Mutations in an antibody Fv against a KTSC domain

A glutamate in a short loop between two helices marked the site on the target, a KTSC domain-containing protein from a Lentisphaerota bacterium. All structures and binding effects were computed, and none was measured.

Target: MHPVESSLIAKAGYDAETQTLAIQLVNSSDVYNYQGVPQDIYDGFLAAESKGSYYVSTIKAKYPALKSE

Starting Fv: VH: QVQLVQSGAEVKKPGASVKVSCKASGYTVQYAWINWVRQAPGQGLEWMGNIGLYTGVTNYNEKFKNRVTMTRDTSTSTVYMELSSLRSEDTAVYYCARVWKDVLGYWGQGTLVTVSS VL: DIVMTQSPDSLAVSLGERATINCKSSQSLYDSDYQKNGLTWYQQKPGQPPKLLIYWASTRASGVPDRFSGSGSGTDFTLTISSLQAEDVAVYYCQNNDPSSRTFGGGTKVEIK

Co-folded model of the target and the binder:
Amino acid sequence: MHPVESSLIAKAGYDAETQTLAIQLVNSSDVYNYQGVPQDIYDGFLAAESKGSYYVSTIKAKYPALKSE
Amino acid sequence: QVQLVQSGAEVKKPGASVKVSCKASGYTVQYAWINWVRQAPGQGLEWMGNIGLYTGVTNYNEKFKNRVTMTRDTSTSTVYMELSSLRSEDTAVYYCARVWKDVLGYWGQGTLVTVSS
Amino acid sequence: DIVMTQSPDSLAVSLGERATINCKSSQSLYDSDYQKNGLTWYQQKPGQPPKLLIYWASTRASGVPDRFSGSGSGTDFTLTISSLQAEDVAVYYCQNNDPSSRTFGGGTKVEIK
């Protein structure tokens, strides 16, 4: 996981082989592991002007997540 | 460190075009979004639009939509703002600014464009 | 487009006294996902580019002194300088955070009385 320049997201990590996108929100120890996230969705996240807005509209809204700590 | 370095001052005649450059550097510059903001003498700040360095996607203020074009060169991490059909009221300092956490956190030094006959 | 209206246009305050600048937006700036208001304050001194001061209505940017504070919600926002210093003479701008319509307020010039 690496830091993200966002007022909503603290850290993110992506595993292309498992298509898993890990998201940790600011002020939280919880990690959400979004399943089935294609590479092009992750690339869009990296390129988004607002990573927080992209996350909400394109990742959180569309992909199931497994919580870990 | 994040830096934005703009091209130098320009003097133009009415009806001409001007193209201002903004060279970005620093951490994760390939994904930067650059906004253009102008300020006429003694006036406030006016947002003109933005461009993503990675995607080349642009969003323009409706006021400028028919006269402004923003482009980028990914190999030099440079964005360009071109304003056409210049008029005297386009005399302003033109700033580029880089988005940080959804806000304009880093600013270039400004480029004075003077439009006079 | 969101219209940002600042008041007053100019303000003269004695050294060490409180300066208060108001900003009103034509639409609510509340973002339910961030649970914050997308309102930003910038400071601009003569001959310099604007400088980020406060973001998300109340969060001070790095290096900004505690005497600067932001407050408000929805459509009504305030920038307060609790004890004006000589270096605070500047024009202050509010801006909404919407990347498709990043409109600025008209600015408030702060001077020493």
């Amino acid at each position: 996981m690496h830091p993200v320049e966002s007022s909503l997201i603290a850290k993110a990590g992506y595993d292309a082989e498992t298509q898993t996108l890990a998201i940790q929100l600011v002020n939280s120890s919880d990690v959400y592991n979004y399943q089935g996230v294609p590479q092009d969705i992750y690339d869009g996240f990296l390129a988004a002007e607002s990573k927080g807005s992209y996350y909400v509209s394109t990742i959180k809204a569309k992909y199931p997540a497994l919580k870990s700590e | 460190q994040v830096q934005l370095v703009q091209s130098g001052a320009e003097v133009k005649k009415p009806g001409a075009s001007v193209k201002v450059s903004c060279k970005a550097s620093g951490y994760t510059v390939q994904y930067a979004w650059i906004n253009w903001v102008r300020q006429a003498p003694g006036q406030g700040l006016e947002w003109m639009g933005n461009i993503g360095l990675y995607t080349g996607v642009t969003n323009y203020n409706e006021k400028f939509k028919n006269r402004v074009t923003m482009t980028r060169d990914t190999s030099t991490s440079t964005v360009y703002m071109e304003l056409s059909s210049l008029r005297s009221e386009d005399t302003a300092v033109y700033y580029c600014a880089r988005v940080w956490k959804d806000v304009l956190g880093y600013w270039g030094q400004g480029t004075l464009v003077t439009v006079s006959s | 487009d969101i219209v940002m209206t600042q008041s007053p246009d100019s303000l003269a305050v004695s050294l060490g006294e409180r300066a208060t600048i108001n900003c009103k937006s034509s639409q609510s700036l509340y973002d339910s996902d961030y649970q914050k208001n997308g309102l930003t304050w910038y400071q601009q001194k003569p001959g310099q580019p604007p400088k980020l001061l406060i973001y998300w209505a109340s969060t001070r940017a790095s290096g900004v002194p505690d005497r600067f504070s932001g407050s408000g919600s929805g459509t009504d926002f305030t920038l307060t300088i609790s004890s004006l210093q000589a270096e605070d003479v500047a024009v202050y701008y509010c801006q909404n955070n919407d990347p498709s319509s990043r409109t600025f307020g008209g600015g408030t010039k702060v001077e020493i009385k």

The prefixes H: and L: denote the heavy and light chains, target residues carry no prefix, and numbering is sequential along each chain. The glutamate, Glu49, initially formed a salt bridge with L:Arg102 and a hydrogen bond with H:Asn50. Each mutant was built on and compared with the incumbent, the best design so far.

(1) With H:Asp102→Asn, predicted affinity fell sharply. The CDR-H3 aspartate had hydrogen-bonded to Ser50, whereas asparagine only grazed Glu49 and Ser50. As the two side chains are similar in size, the charged carboxylate was probably the better hydrogen-bond acceptor here.

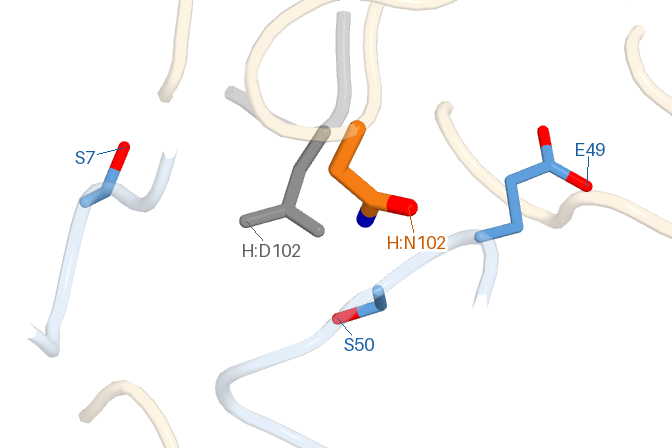
H:Asp102→Asn near Glu49 and Ser50, with the old side chain gray, the new one orange and target residues blue. Dashes in these pictures mark polar contacts in a single prediction; the text follows the consensus of the predictions, so the two can differ.

(2) Relative to the incumbent, H:Tyr31→Glu/H:Lys101→Ala/L:Tyr34→His made the predicted interaction much weaker. H:Tyr31 had rested on Leu46 and Ala47, and H:Lys101 on Glu5 and Ser6. L:Tyr34 had touched Ser7, Leu8 and Gly52 and hydrogen-bonded to Ser50. The mutant could not be placed reliably, leaving the cause unresolved.

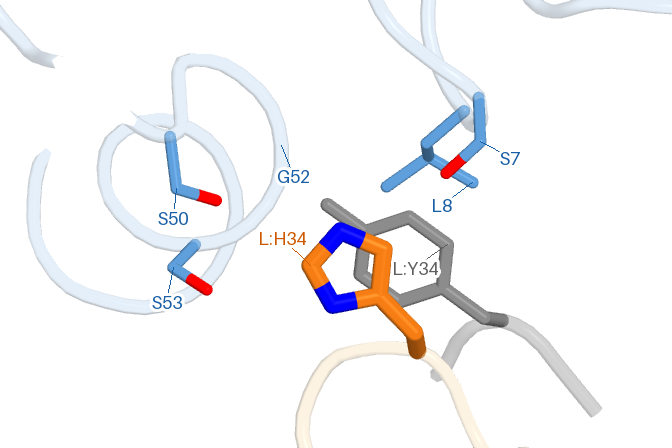
L:Tyr34→His near Ser7, Leu8, Ser50 and Gly52.

(3) In silico, the H:Thr55→Asn/H:Lys101→Ala mutant's affinity declined steeply. Position 55 in CDR-H2 brushed Ala47 both before and after. H:Ala101 kept Ser6 and added a backbone hydrogen bond to Ser7 but lost Glu5, which suggested that removing a positive charge beside this acid was costly.

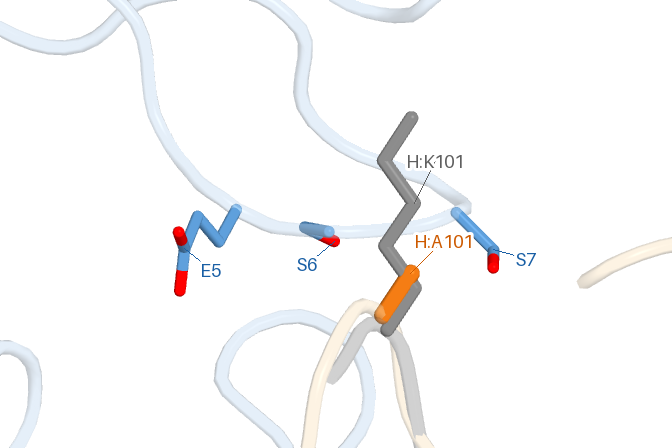
H:Lys101→Ala near Glu5, Ser6 and Ser7.

(4) H:Tyr54→Val/H:Asp102→Ser gave a large predicted loss of affinity. Valine preserved the tyrosine's packing on Ala47, but serine, short and neutral, lost the hydrogen bond to Ser50. This echoed mutant 1, although the smaller residue at H:54 may have contributed.

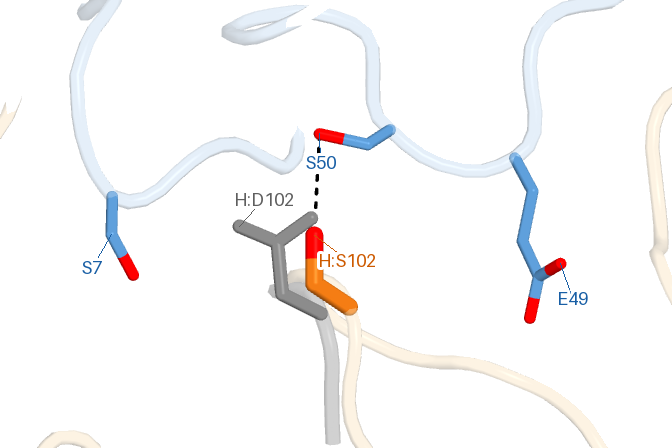
H:Asp102→Ser near Glu49 and Ser50.

(5) For H:Asp102→Ser/L:Asp33→Tyr/L:Arg102→Tyr, binding was expected to fall greatly. The original residues had supplied the Ser50 hydrogen bond, packing on Val56 and the Glu49 salt bridge, respectively. No dependable pose emerged, plausibly because two polar anchors on the central loop were replaced together.

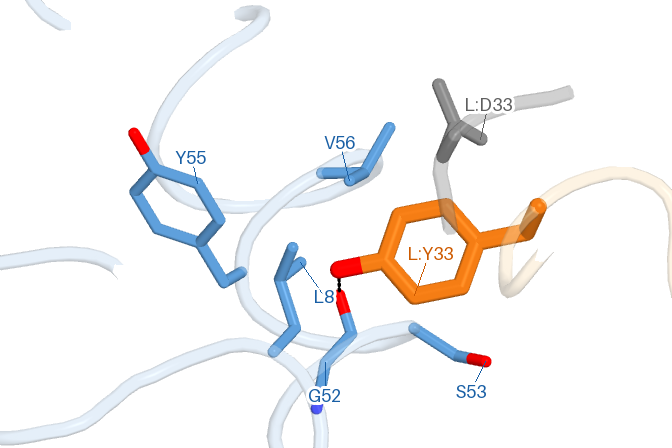
L:Asp33→Tyr near Gly52, Ser53 and Val56.

(6) With H:Trp33→Tyr/H:Tyr54→Ala, modelled binding weakened. H:Tyr33 in CDR-H1 still lay against Ala48 and Glu49 but lacked the tryptophan's hydrogen bond to the Ala47 backbone, while H:Ala54 scarcely reached Ala47. Reduced coverage of this helix end was a likely cause.

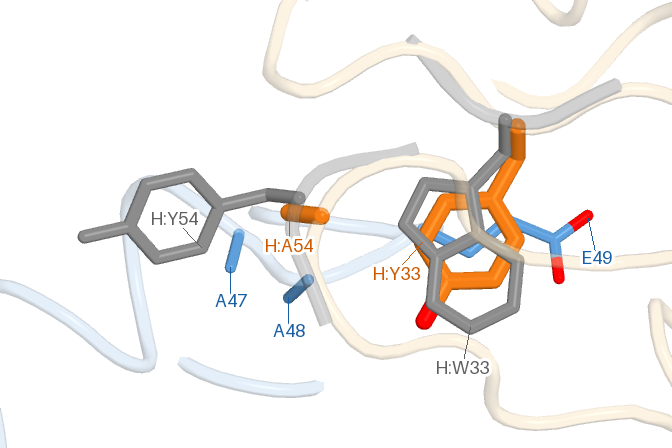
H:Trp33→Tyr/H:Tyr54→Ala near Ala47, Ala48 and Glu49.

(7) With L:Tyr34→Leu, predicted affinity fell. Leucine in CDR-L1 retained Leu8 and Gly52 but gave up Ser7 and the Ser50 hydrogen bond, while H:Asp102 gained packing on Ser50. A branched, wholly nonpolar side chain may have suited this serine-rich surface less well than a flat, polar ring.

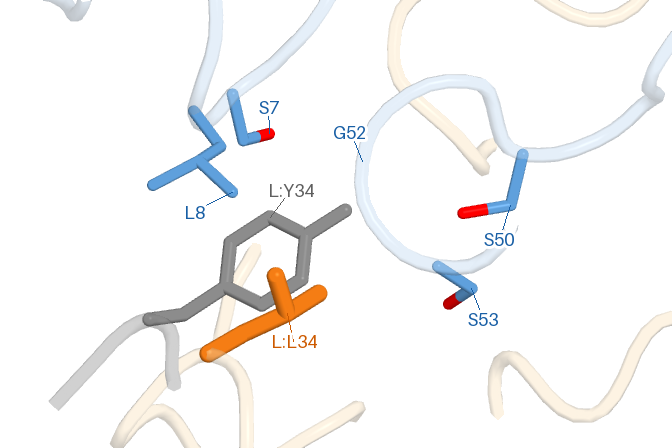
L:Tyr34→Leu near Ser7, Leu8, Ser50 and Gly52.

(8) Relative to the incumbent, H:Tyr54→Asn/H:Asp102→Ser/L:Tyr34→Asp made the modelled interaction far weaker. The mutations replaced the ring on Ala47 and both hydrogen-bond partners of Ser50. The resulting pose was too uncertain for new contacts to be assigned.

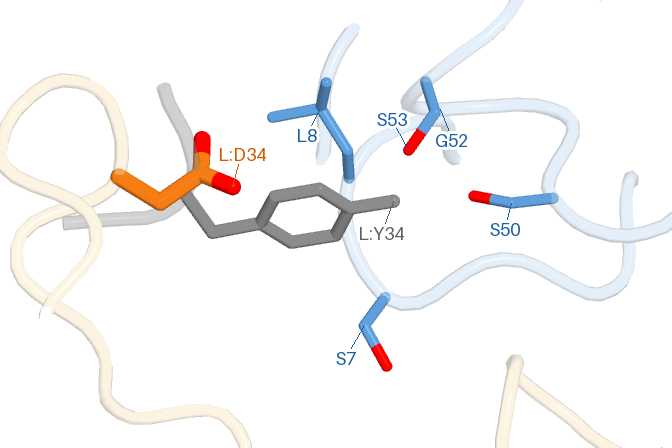
L:Tyr34→Asp, laid onto the incumbent's pose, near Ser7, Leu8, Ser50 and Gly52.

(9) In silico, the H:Asn35→His/H:Asp102→His mutant's affinity declined. H:His35 hydrogen-bonded to Glu49, which asparagine had only skimmed, and L:Tyr34 gained a bond to the Ser53 backbone. H:His102 packed on Ser50 without hydrogen bonding, a loss that the new bonds apparently did not offset.

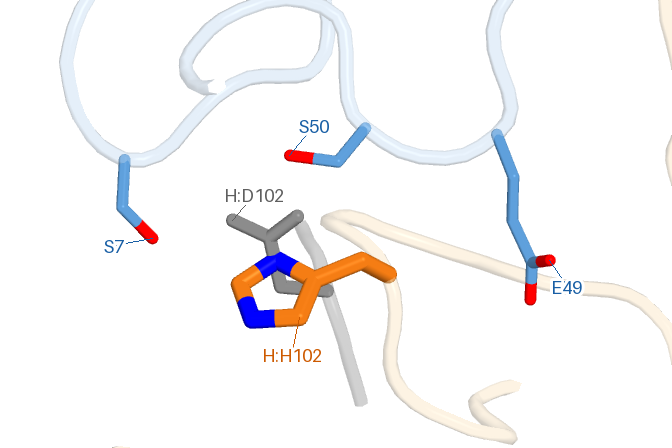
H:Asp102→His near Glu49 and Ser50.

(10) H:Lys101→Ala alone produced a large predicted loss. Alanine kept Ser6 but no longer reached Glu5. This mutation could therefore have accounted for the losses in mutants 2 and 3, perhaps by removing both length and a complementary charge.

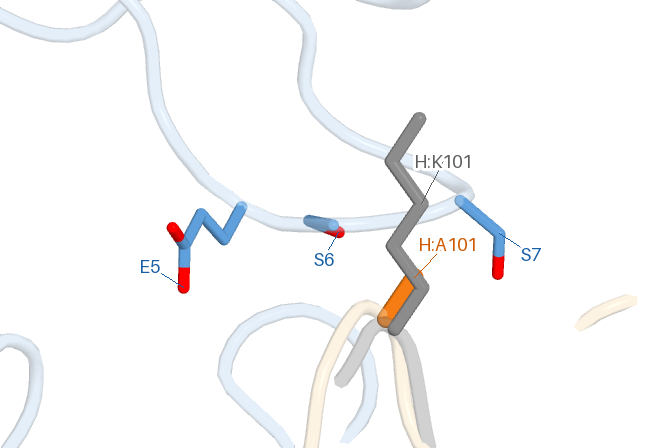
H:Lys101→Ala near Glu5 and Ser6.

(11) For L:Tyr55→Ile/L:Arg102→Lys, binding was expected to fall. The framework position L:55 lost its marginal contact with Ser7, lysine maintained the Glu49 salt bridge, and H:Lys101 gained a backbone hydrogen bond to Ser7. These contacts did not readily explain the decline.

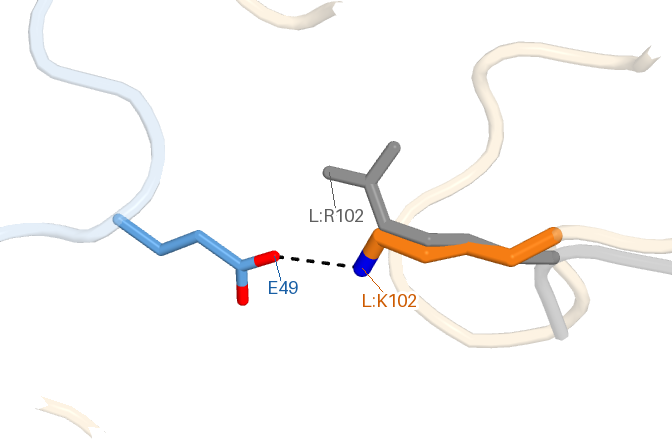
L:Arg102→Lys near Glu49.

(12) With H:Thr28→Arg/L:Asp31→Arg, modelled binding improved, and the mutant became the incumbent. Neither original residue had made steady contact. H:Arg28 now packed on His2, and L:Arg31 hydrogen-bonded to Ser50 and Ser53. Nearby, H:Tyr27 bonded to the Pro3 backbone, and L:Asp33 bonded to and packed on Ser53. The long side chains seemed to extend the interface at its edges, though their contributions were not separated.

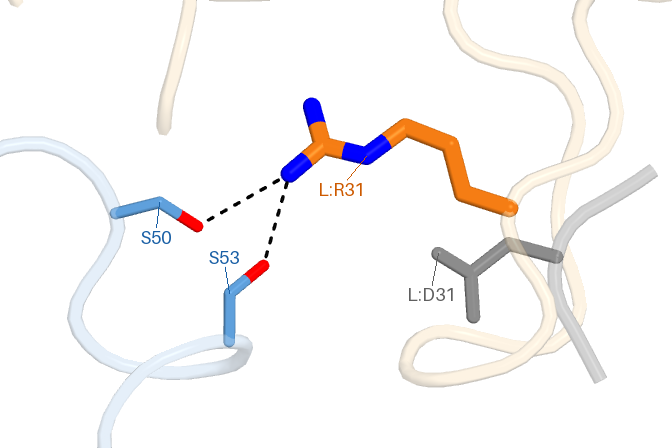
L:Asp31→Arg near Ser50 and Ser53.

(13) With H:Lys101→Tyr, predicted affinity fell sharply. Tyrosine packed on Glu5 and Ser6 as lysine had, while L:Arg31 lost its bond to Ser50. Together with the alanine result, this suggested that the position needed lysine's charge or flexibility and that bulk was insufficient.

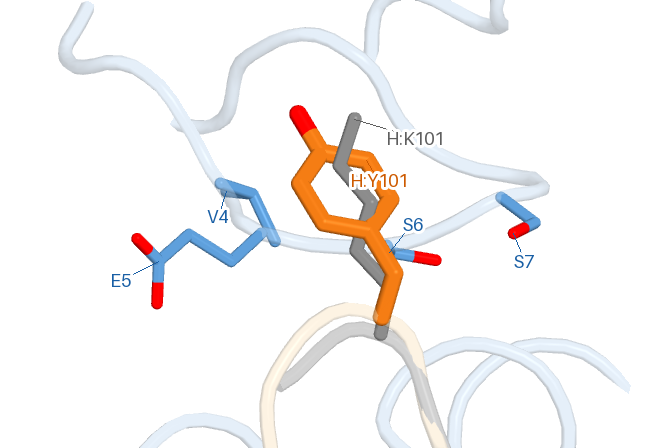
H:Lys101→Tyr near Glu5, Ser6 and Ser7.

(14) Relative to the incumbent, L:Tyr34→His made the predicted interaction stronger, and it was carried forward. Tyrosine had touched Ser7, Leu8 and Gly52 and hydrogen-bonded to Ser50 and the Gly52 backbone. Histidine simply packed on Gly52 and Ser53, and L:Arg31 lost its Ser50 bond. The contacts thus did not explain the gain. A compact polar ring may have fitted the start of this helix well, although leucine had been tested before L:Arg31 was present.

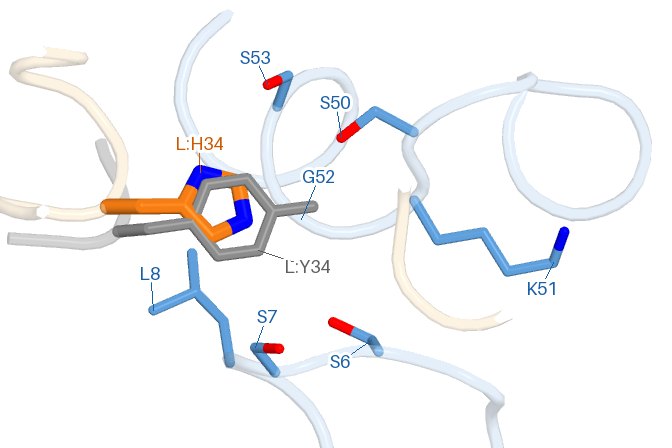
L:Tyr34→His near Ser50, Gly52 and Ser53.

(15) In silico, the H:Arg28→Ala/H:Trp33→Tyr/H:Asn50→Arg mutant's affinity declined. H:Ala28 lost the arginine's by now faint contacts with His2 and Leu46, while H:Tyr33 kept the Ala47 backbone bond and Glu49 packing. H:Arg50 replaced a hydrogen bond to Glu49 with packing and a salt bridge, but H:Val99 lost contact with that residue. A second arginine may have crowded the glutamate, though no mutation was isolated.

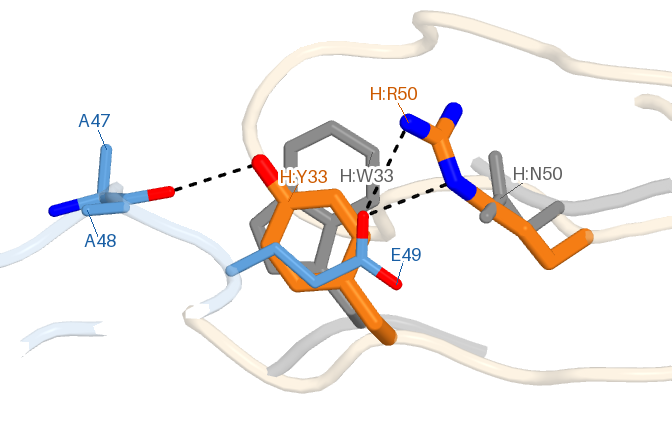
H:Trp33→Tyr/H:Asn50→Arg near Ala47, Ala48 and Glu49.

(16) H:Trp33→Lys/H:Asp102→Arg/L:His34→Ile led to a large predicted loss. The replaced residues had engaged Ala47 and Glu49, Ser50, and Gly52 and Ser53, respectively. No reliable binding mode was found, possibly because the whole central stretch was disturbed at once.

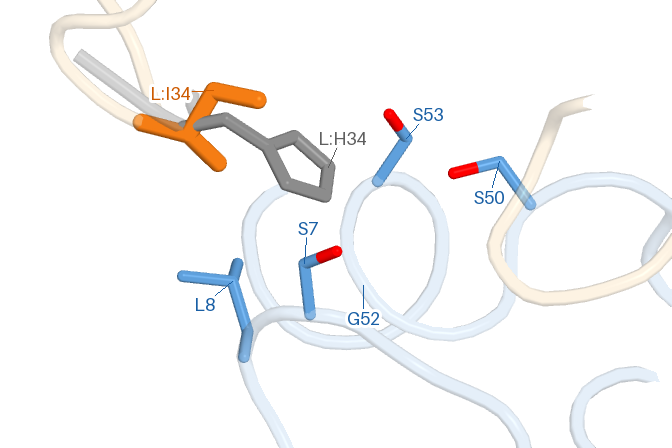
L:His34→Ile, laid onto the incumbent's pose, near Ser50, Gly52 and Ser53.

(17) For H:Tyr31→Glu/H:Thr55→Asn/L:Asn97→Leu, binding was expected to rise, and all three were retained. H:Glu31 kept the tyrosine's Leu46 contact, gave up Ala47 and formed a salt bridge with Lys51. H:Asn55 packed on Ala47, which threonine had only brushed, and H:Tyr54 gained packing on Asp43 and Leu46 and a hydrogen bond to Asp43. L:97 in CDR-L3 made no steady contact in either form, while H:Val99 and L:Pro99 lost their packing on Glu49. The new charge pair and broader helix coverage were plausible causes, but no single mutation could be credited.

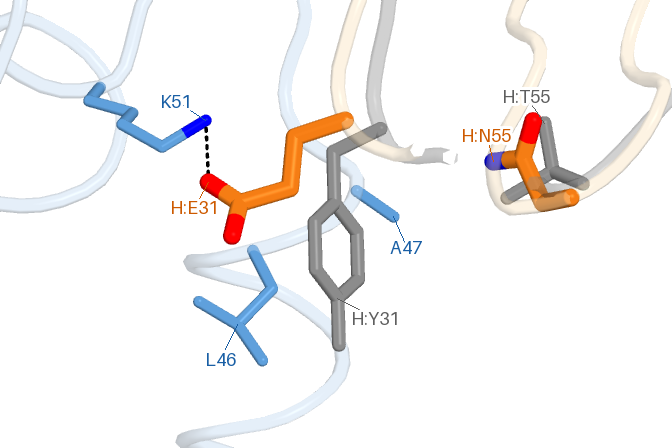
H:Tyr31→Glu/H:Thr55→Asn near Leu46, Ala47 and Lys51.

Mutant 17 was the best design overall, with a confidently modelled interface and much stronger predicted binding than the start. It carried H:Thr28→Arg/H:Tyr31→Glu/H:Thr55→Asn/L:Asp31→Arg/L:Tyr34→His/L:Asn97→Leu.

Final Fv: VH: QVQLVQSGAEVKKPGASVKVSCKASGYRVQEAWINWVRQAPGQGLEWMGNIGLYNGVTNYNEKFKNRVTMTRDTSTSTVYMELSSLRSEDTAVYYCARVWKDVLGYWGQGTLVTVSS VL: DIVMTQSPDSLAVSLGERATINCKSSQSLYRSDHQKNGLTWYQQKPGQPPKLLIYWASTRASGVPDRFSGSGSGTDFTLTISSLQAEDVAVYYCQNLDPSSRTFGGGTKVEIK

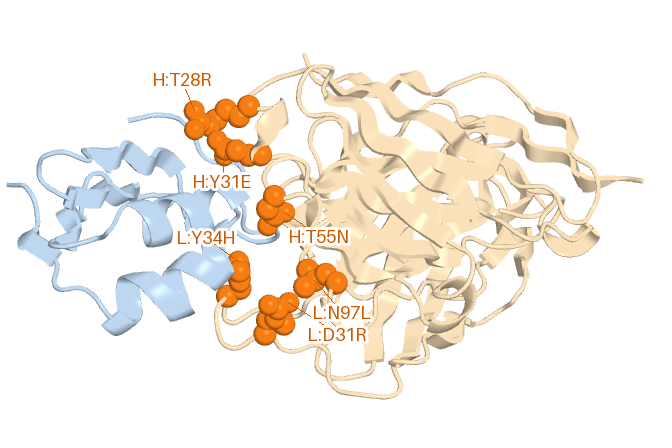
The final complex, with the target pale blue, the binder pale orange and side chains differing from the start as orange spheres.

The predictions favored a preserved core. Aspartate at H:102 accepted a hydrogen bond from Ser50, and lysine at H:101 lay beside Glu5, which was also packed by H:Trp100 and salt-bridged by H:Arg98. Glu49 was held by L:Arg102, H:Asn50 and H:Trp33, while the aromatic H:Tyr54 covered Asp43, Leu46 and Ala47 and L:Trp56 engaged Ser7. Around this core, the predictions favored a small polar ring at L:34 against Gly52 and Ser53 and, as parts of combined changes, arginines at H:28 and L:31 reaching His2 and Ser53, an acid at H:31 facing Lys51, and asparagine at H:55 on Ala47.

The predictions disfavored asparagine at H:102, alanine or tyrosine at H:101, and leucine at L:34. Every combination that replaced H:Asp102, H:Trp33, H:Tyr54 or L:Arg102 also lowered predicted affinity, even when it added a bond to Glu49.